Interviewer: The starting design is a 74-residue minibinder: SKEEYEREKKKLKKIFRDFIKNARKARGEEVEEEEEKVKLSKKDRKAILDTASKNSSYVLDEDVVLEIMEDLEQ

Its target is a lipocalin/cytosolic fatty-acid binding domain-containing protein from Neoptera: MASLDKYLNIKYKLKSSDQFEEYMKFVGVGMLQRKAASAVSPVAVLTKDGDTYTFAMTTPFRDMVFSFKFDEEFVEERPDGVKVKTVITMDGDTMIQTQTDDSGKRSIHVRTFTPELLTVVSTADGWDGKCVRTYEVVKD

Modelled complex:
């Protein structure tokens, strides 16, 4: 069952980040891209068409968008240019994105939705840190 | 929005200027006093493109990177 439908079409704007530059550096994102990414505050929106979800993060310079069905593998390109196999699963109000590269190393993004906040926790194999990004609902 | 774009571009220009200053320092070059207009050397252009465009296409695509580089020299 699709339990994320109650969070559709809600705008979540990034308000804080912890260890984001460290995470990006570990996964291989270049320094100017890391600084630029740290300087923008994306607006995230989840939408749905049929049983396909679309997660869109909008910035003044670029929109970053992916579409998915739960439990179906797809190929995704990470910001460092690495292609990964991605599966998105659901656990209650939590969307778990597991990205696996060709060597079997994983990056995991755990997105927890509430009516007030979107919290994204990112970890990666071989990295001892924990990236936390917190978005707040925009009531425009 | 055009206003939001220009505001955020000013922040990126500062980030690029700081990056160039640090890259020049790392190369053992003289670090100039703060100037709004910057003359980009071949080494500066390579450093920017290596860290912003090659194999990494996150929040800045190449067109935006080139636009900011042109704006720095205006």
């Amino acid at each position: 069952m699709a339990s994320l439908d109650k969070y559709l079409n809600i705008k979540y704007k990034l308000k804080s980040s912890d260890q984001f530059e460290e995470y990006m550096k570990f996964v291989g994102v270049g320094m100017l891209q890391r600084k630029a990414a740290s300087a923008v505050s994306p607006v995230a929106v989840l939408t749905k068409d049929g049983d396909t979800y679309t997660f869109a993060m909008t910035t003044p310079f670029r929109d970053m968008v992916f579409s998915f069905k739960f439990d179906e593998e797809f190929v995704e390109e990470r910001p460092d240019g690495v292609k990964v196999k991605t599966v998105i699963t659901m656990d209650g109000d939590t969307m778990i994105q597991t990205q696996t590269d060709d060597s079997g190393k994983r990056s995991i993004h755990v997105r927890t939705f509430t009516p007030e906040l979107l919290t994204v926790v990112s970890t990666a194999d071989g990295w001892d840190g924990k990236c936390v990004r917190t978005y707040e609902v925009v009531k425009d | 929005s055009k206003e939001e774009y220009e505001r955020e571009k000013k922040k990126l220009k500062k980030i690029f200027r700081d990056f160039i200053k640090n890259a020049r320092k790392a190369r053992g070059e003289e670090v100039e006093e703060e100037e709004e207009k910057v003359k980009l050397s071949k080494k500066d252009r390579k450093a920017i493109l290596d860290t912003a465009s090659k194999n990494s296409s996150y929040v800045l695509d190449e067109d935006v990177v080139l636009e900011i580089m042109e704006d720095l020299e205006q």

How does the binder sit?

Designer: Two binder helices and a loop surround the target helix bearing L32, Q33 and A36, and reach the target's P60 and F61 nearby. All structures and binding outcomes here are computed predictions, not measurements.

Interviewer: Binder L60 touches target Q33, A36 and F61. True or false: L60A weakens binding.

Designer: True, predicted binding is far weaker, and no reliable pose emerges. Alanine is probably too short to fill that hydrophobic space.

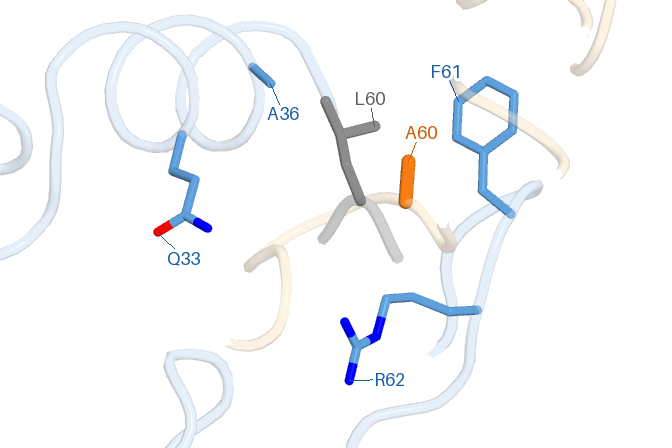
L60A (old side chain gray, new orange) beside target Q33, A36 and F61 (blue). Throughout, dashed lines are the polar contacts of just the one model drawn; the text counts only contacts that most of the models share.

Interviewer: Binder A52 meets target L32 and Q33. Is A52F worth it?

Designer: Probably not; predicted binding falls sharply. Phenylalanine keeps the L32 contact, but binder positions 52, 59 and 60 lose their backbone hydrogen bonds to target Q33, suggesting that the ring crowds it.

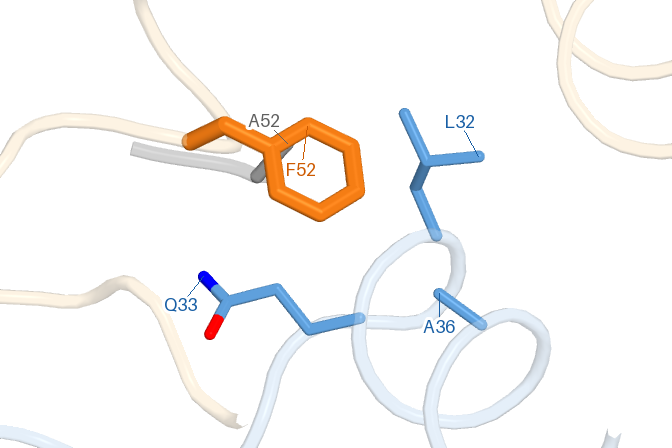
A52F beside target L32, Q33 and A36.

Interviewer: Binder F19 covers target M31 and L32, while binder Y58 reaches target F20, M24, Q33, A37, M64 and P79. Predict the consequence of F19V/Y58K.

Designer: Probably much weaker engagement, with no dependable pose. Lost packing or a buried charge could be responsible.

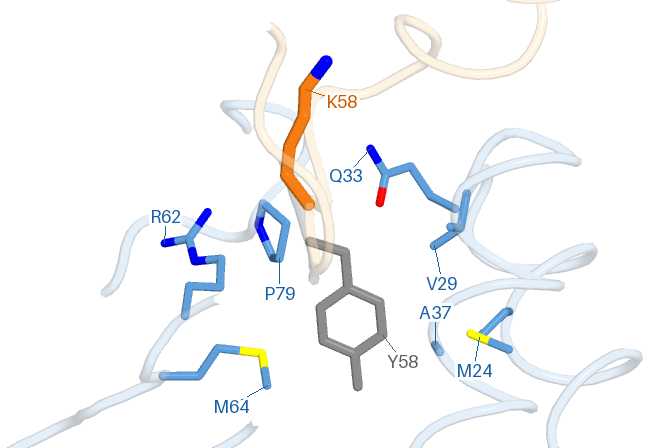
Y58K among target M24, Q33, M64 and P79.

Interviewer: How does affinity change with F19M alone, over target M31 and L32?

Designer: Predicted affinity falls. Methionine touches both, but its flexible chain may cover them less well than a ring.

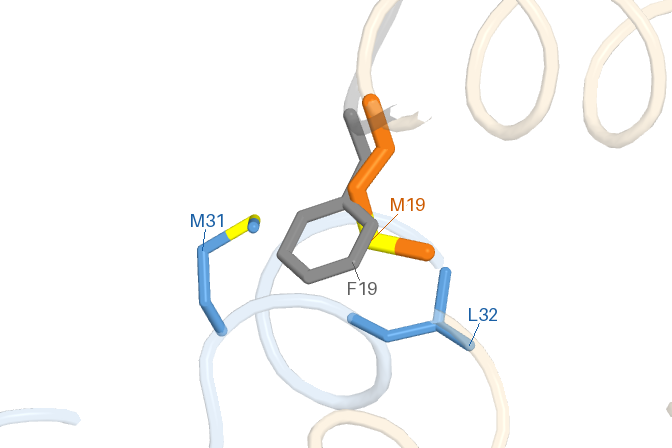
F19M against target M31 and L32.

Interviewer: Back at the tyrosine between target M24 and M64, does Y58L keep, gain or lose binding?

Designer: It is predicted to gain, and is carried forward. Leucine touches target V29, Q33 and P79 and keeps a backbone hydrogen bond to target R62. A smaller hydrophobic group may fit more comfortably.

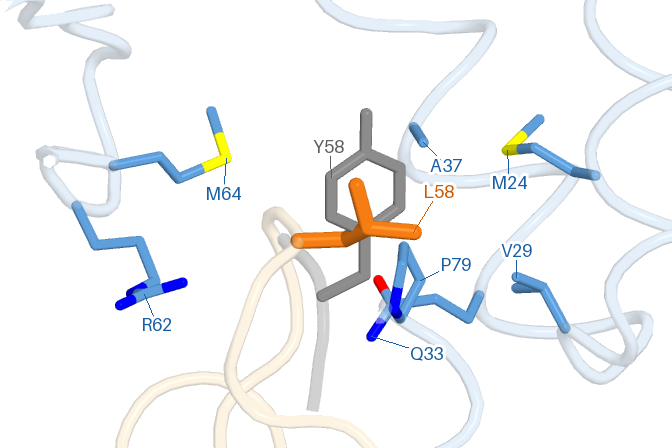
Y58L among target V29, Q33, R62 and P79.

Interviewer: Binder E8 lies on target P60 and F61, and binder T51 on target L32. Is E8L/T51D affinity-enhancing or affinity-reducing?

Designer: It is expected to be enhancing, so both edits stay. Leucine adds target A39, while aspartate hydrogen-bonds to the backbone of target M31 and L32, plausibly capping that helix's start. Either edit could supply the gain.

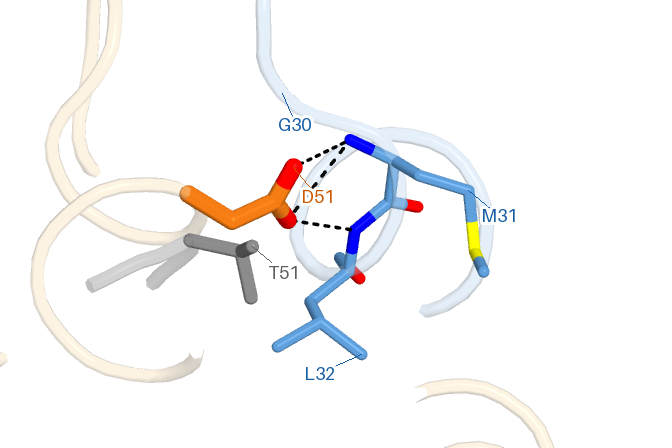
T51D beside target G30, M31 and L32.

Interviewer: Binder I48, A52 and S57 meet target L32, Q33 and P79 respectively; binder N55 hydrogen-bonds to target V27, R78 and D80. True or false: I48N/A52R/N55R/S57A binds less tightly than the best design so far.

Designer: True, far less tightly in the prediction. With no trustworthy pose, crowding at binder position 52 is only a guess.

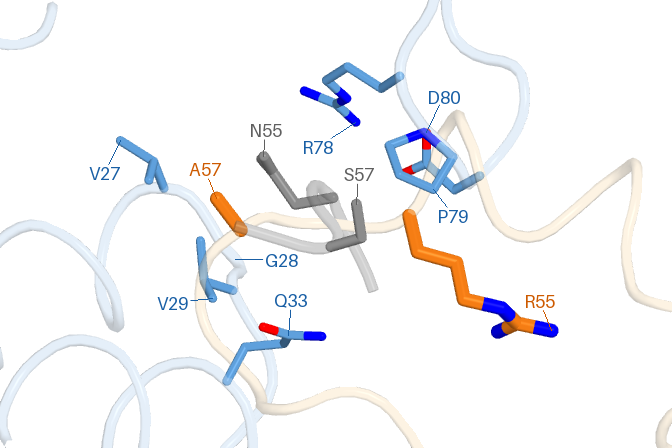
N55R/S57A overlaid on the earlier pose, near target V27, R78 and P79.

Interviewer: Binder L8 touches target A39, P60 and F61. Binder F16, N55 and L58 have target L32, R78 and M24, respectively, among their partners. Is L8P/F16L/N55L/L58V worthwhile?

Designer: Probably not; a large loss is predicted. Binder L16 loses steady contact, L55 loses the bond to target V27, and binder P8 and V58 retain only target F61 and Q33 respectively. Proline may also distort the first helix.

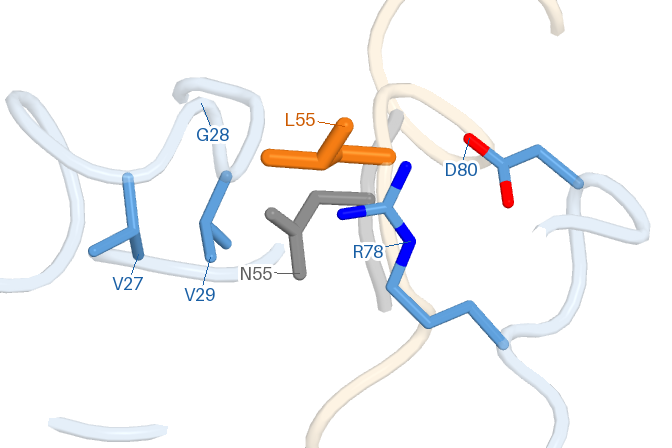
N55L near target V27, G28 and R78.

Interviewer: Binder K43 has no steady contact, and S56 only grazes the target. Binder S57 touches target P79; binder V59 packs against target A36, A37 and M64. What follows from K43A/S56G/S57G/V59I?

Designer: Stronger engagement is predicted, making this the best design so far. Isoleucine trades target M64 for V40, T59 and F61, and binder G56 bonds through its backbone to target D80. Fuller packing and a more pliable loop may both help.

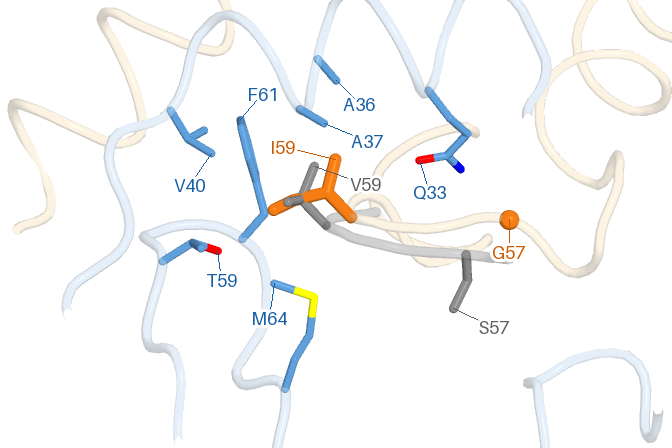
V59I/S57G near target Q33, V40, T59 and F61.

Interviewer: Binder K54 rests on target G30. Describe the effect of K54R.

Designer: Predicted affinity holds steady, so lysine stays. Arginine preserves both charge and contact, and a new salt bridge from binder D61 to target R62 brings no evident benefit.

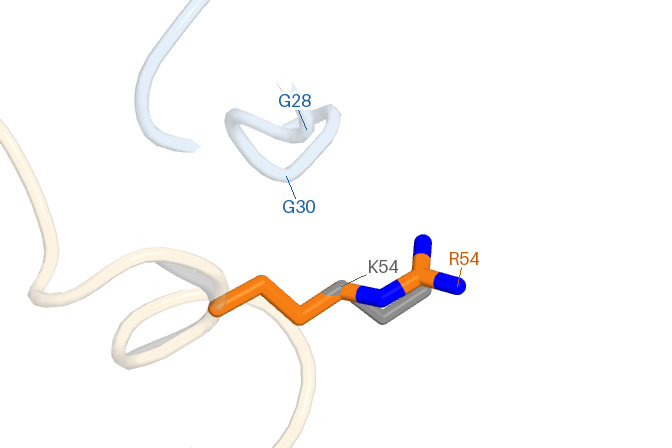
K54R beside target G28 and G30.

Interviewer: Binder Y5 lies against target P60 and F61. Should Y5M keep, gain or lose binding?

Designer: It is expected to keep it, and is not adopted. Methionine touches the same pair, so the ring seems dispensable.

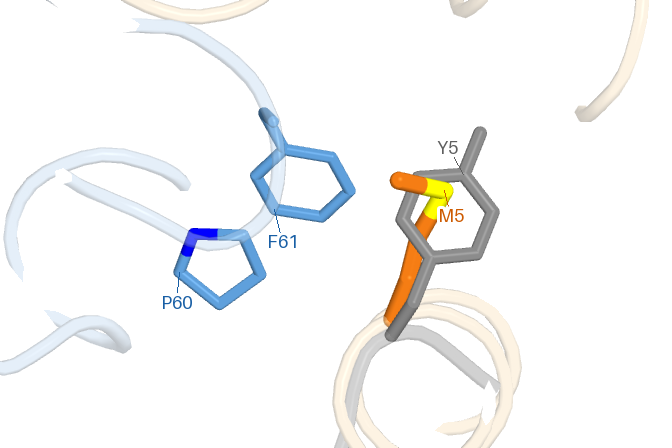
Y5M against target P60 and F61.

Interviewer: Beyond that tyrosine, binder L12 touches target A36 and F61, and binder N55 and G56 bond to target V27, R78 and D80. Is Y5R/L12G/N55F/G56E enhancing or reducing?

Designer: It is expected to be strongly reducing. Binder G12 loses contact and F55 and E56 lose those bonds, although R5 bonds to target P60. Glycine may also loosen the helix, but no single edit can be blamed.

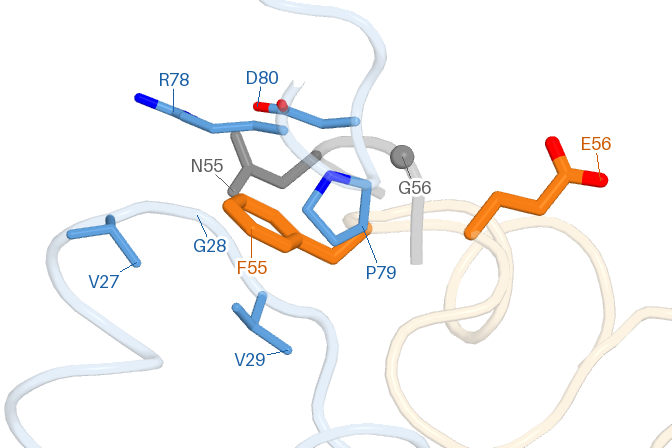
N55F/G56E near target V27, R78 and D80.

Interviewer: Binder K9 just brushes target F61. True or false: K9R weakens binding.

Designer: False; predicted binding is roughly equal, and lysine remains. Arginine is just as peripheral, which probably explains it.

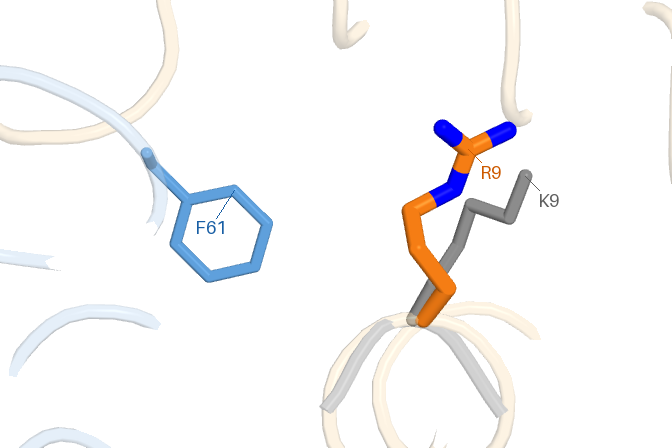
K9R near target F61.

Interviewer: The backbone of binder G56 bonds to target D80. Is reverting with G56S worth it?

Designer: Probably not; binding is predicted to fall. Serine loses that bond, suggesting that glycine permits a useful backbone shape and contributes to the earlier gain.

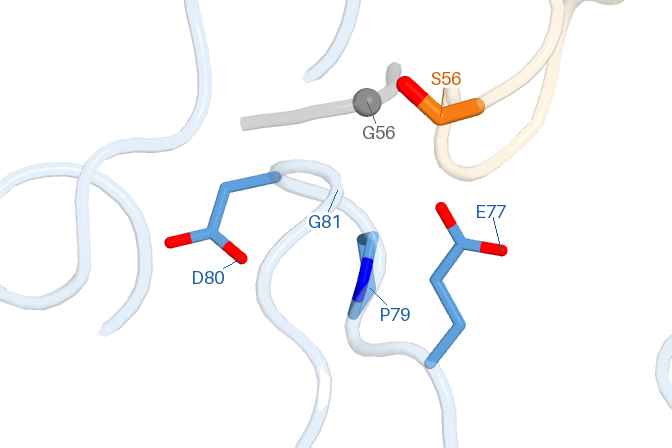
G56S beside target P79 and D80.

Interviewer: Binder L60 still sits against target Q33, A36 and F61. Predict the consequence of L60T.

Designer: Probably much weaker engagement. Threonine adds a hydrogen bond to target Q33 but loses A36. As with alanine, the missing hydrophobic bulk appears costly.

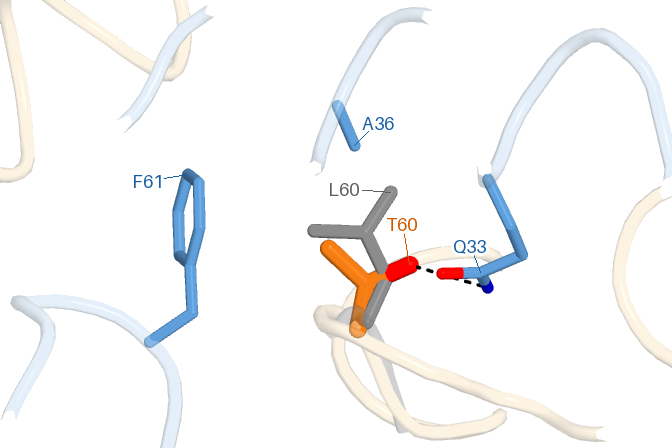
L60T beside target Q33, A36 and F61.

Interviewer: Next to that leucine, binder I59 spans target A36, A37, V40, T59 and F61. How does I59L/L60K change affinity?

Designer: Predicted affinity drops steeply. Lysine hardly makes contact, and binder L59 shifts toward target L32. A charge at binder position 60 probably suits the hydrophobic site poorly, though the edits come together.

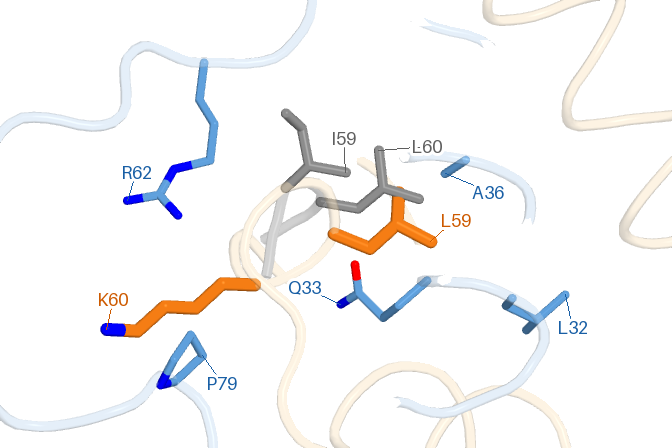
I59L/L60K near target L32, Q33 and A36, with the old binder overlaid on the new pose.

Interviewer: At that same isoleucine, does I59N keep, gain or lose binding?

Designer: A loss is predicted. Asparagine retains target Q33, A36 and A37 but gives up V40, T59 and F61, presumably because an amide matches this largely nonpolar patch poorly.

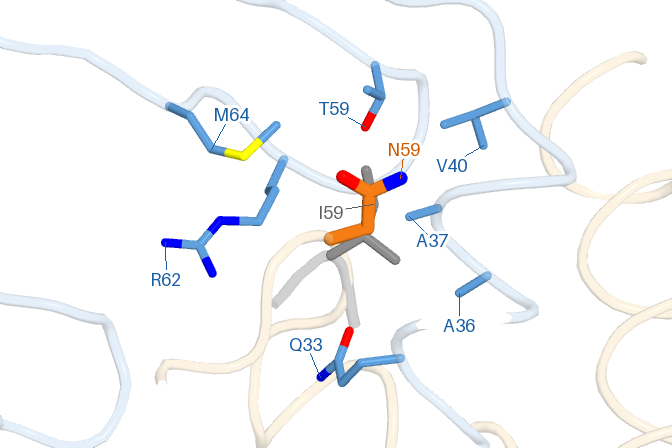
I59N among target A36, A37, V40 and T59.

Interviewer: Binder E4 touches target P60, and binder D61 grazes target R62; binder N55 and I59 sit as before. Is E4L/N55R/I59L/D61A enhancing or reducing?

Designer: Neither is expected, and it is not adopted. Binder R55 keeps the bond to target V27 despite the like charge of target R78, and binder L59 keeps most of the packing. Both seem tolerable here, though effects could cancel.

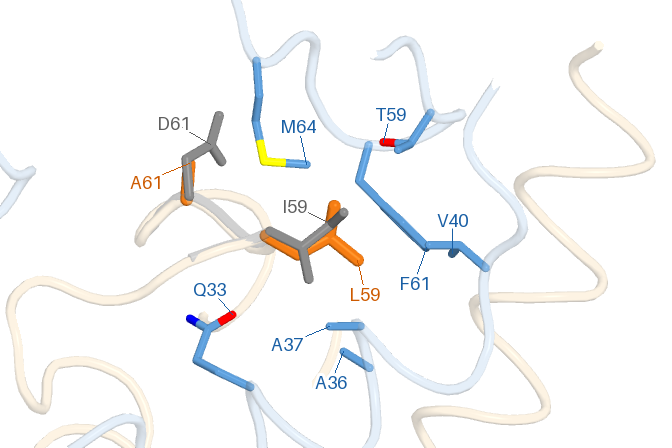
I59L/D61A with target A36, V40, T59 and F61.

Interviewer: Return to binder G56, bonded to target D80. True or false: G56N binds less tightly.

Designer: True, as modelled. That bond disappears, as do those from binder N55 to target R78. Like serine, asparagine may disturb the loop's shape.

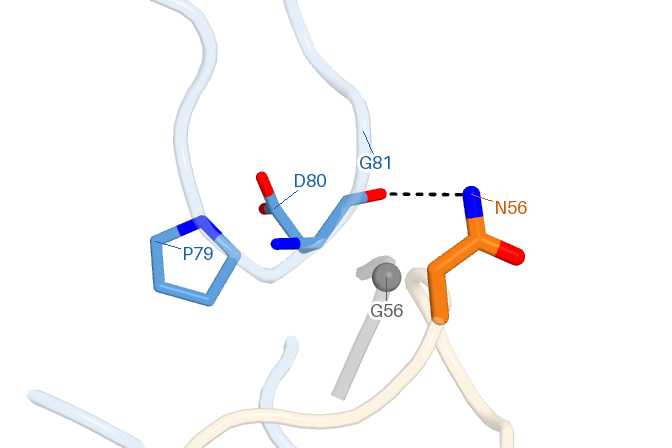
G56N beside target P79, D80 and G81.

Interviewer: Which design is best overall?

Designer: The one carrying E8L/K43A/T51D/S56G/S57G/Y58L/V59I, with a confidently modelled interface and far stronger predicted binding than the start: SKEEYERLKKKLKKIFRDFIKNARKARGEEVEEEEEKVKLSKADRKAILDDASKNGGLILDEDVVLEIMEDLEQ

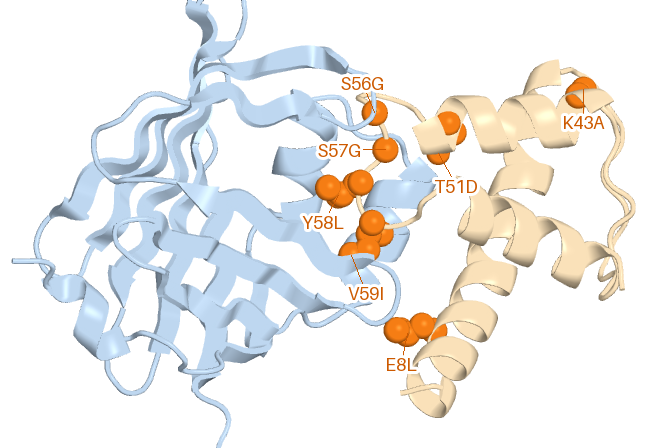
The final complex, with the target pale blue, the binder pale orange and changed side chains as orange spheres.

Interviewer: What does this target want from a binder?

Designer: The predictions favor a hydrophobic loop, with leucine at binder position 58, isoleucine or perhaps leucine at 59, and leucine at 60, all bonding through their backbones to target Q33. They favor glycine at binder 56, a small residue at 52, and phenylalanine at 19 over target M31 and L32.

Support is less direct for binder L8 and L12 against target F61, and for binder D51 and N55 bonding to the target's backbone, because those positions change only in combinations. Binder positions 5, 9 and 54 allow some latitude. The predictions argue against bulk at 52, serine or asparagine at 56, a polar residue at 59, and especially a short or polar one at 60.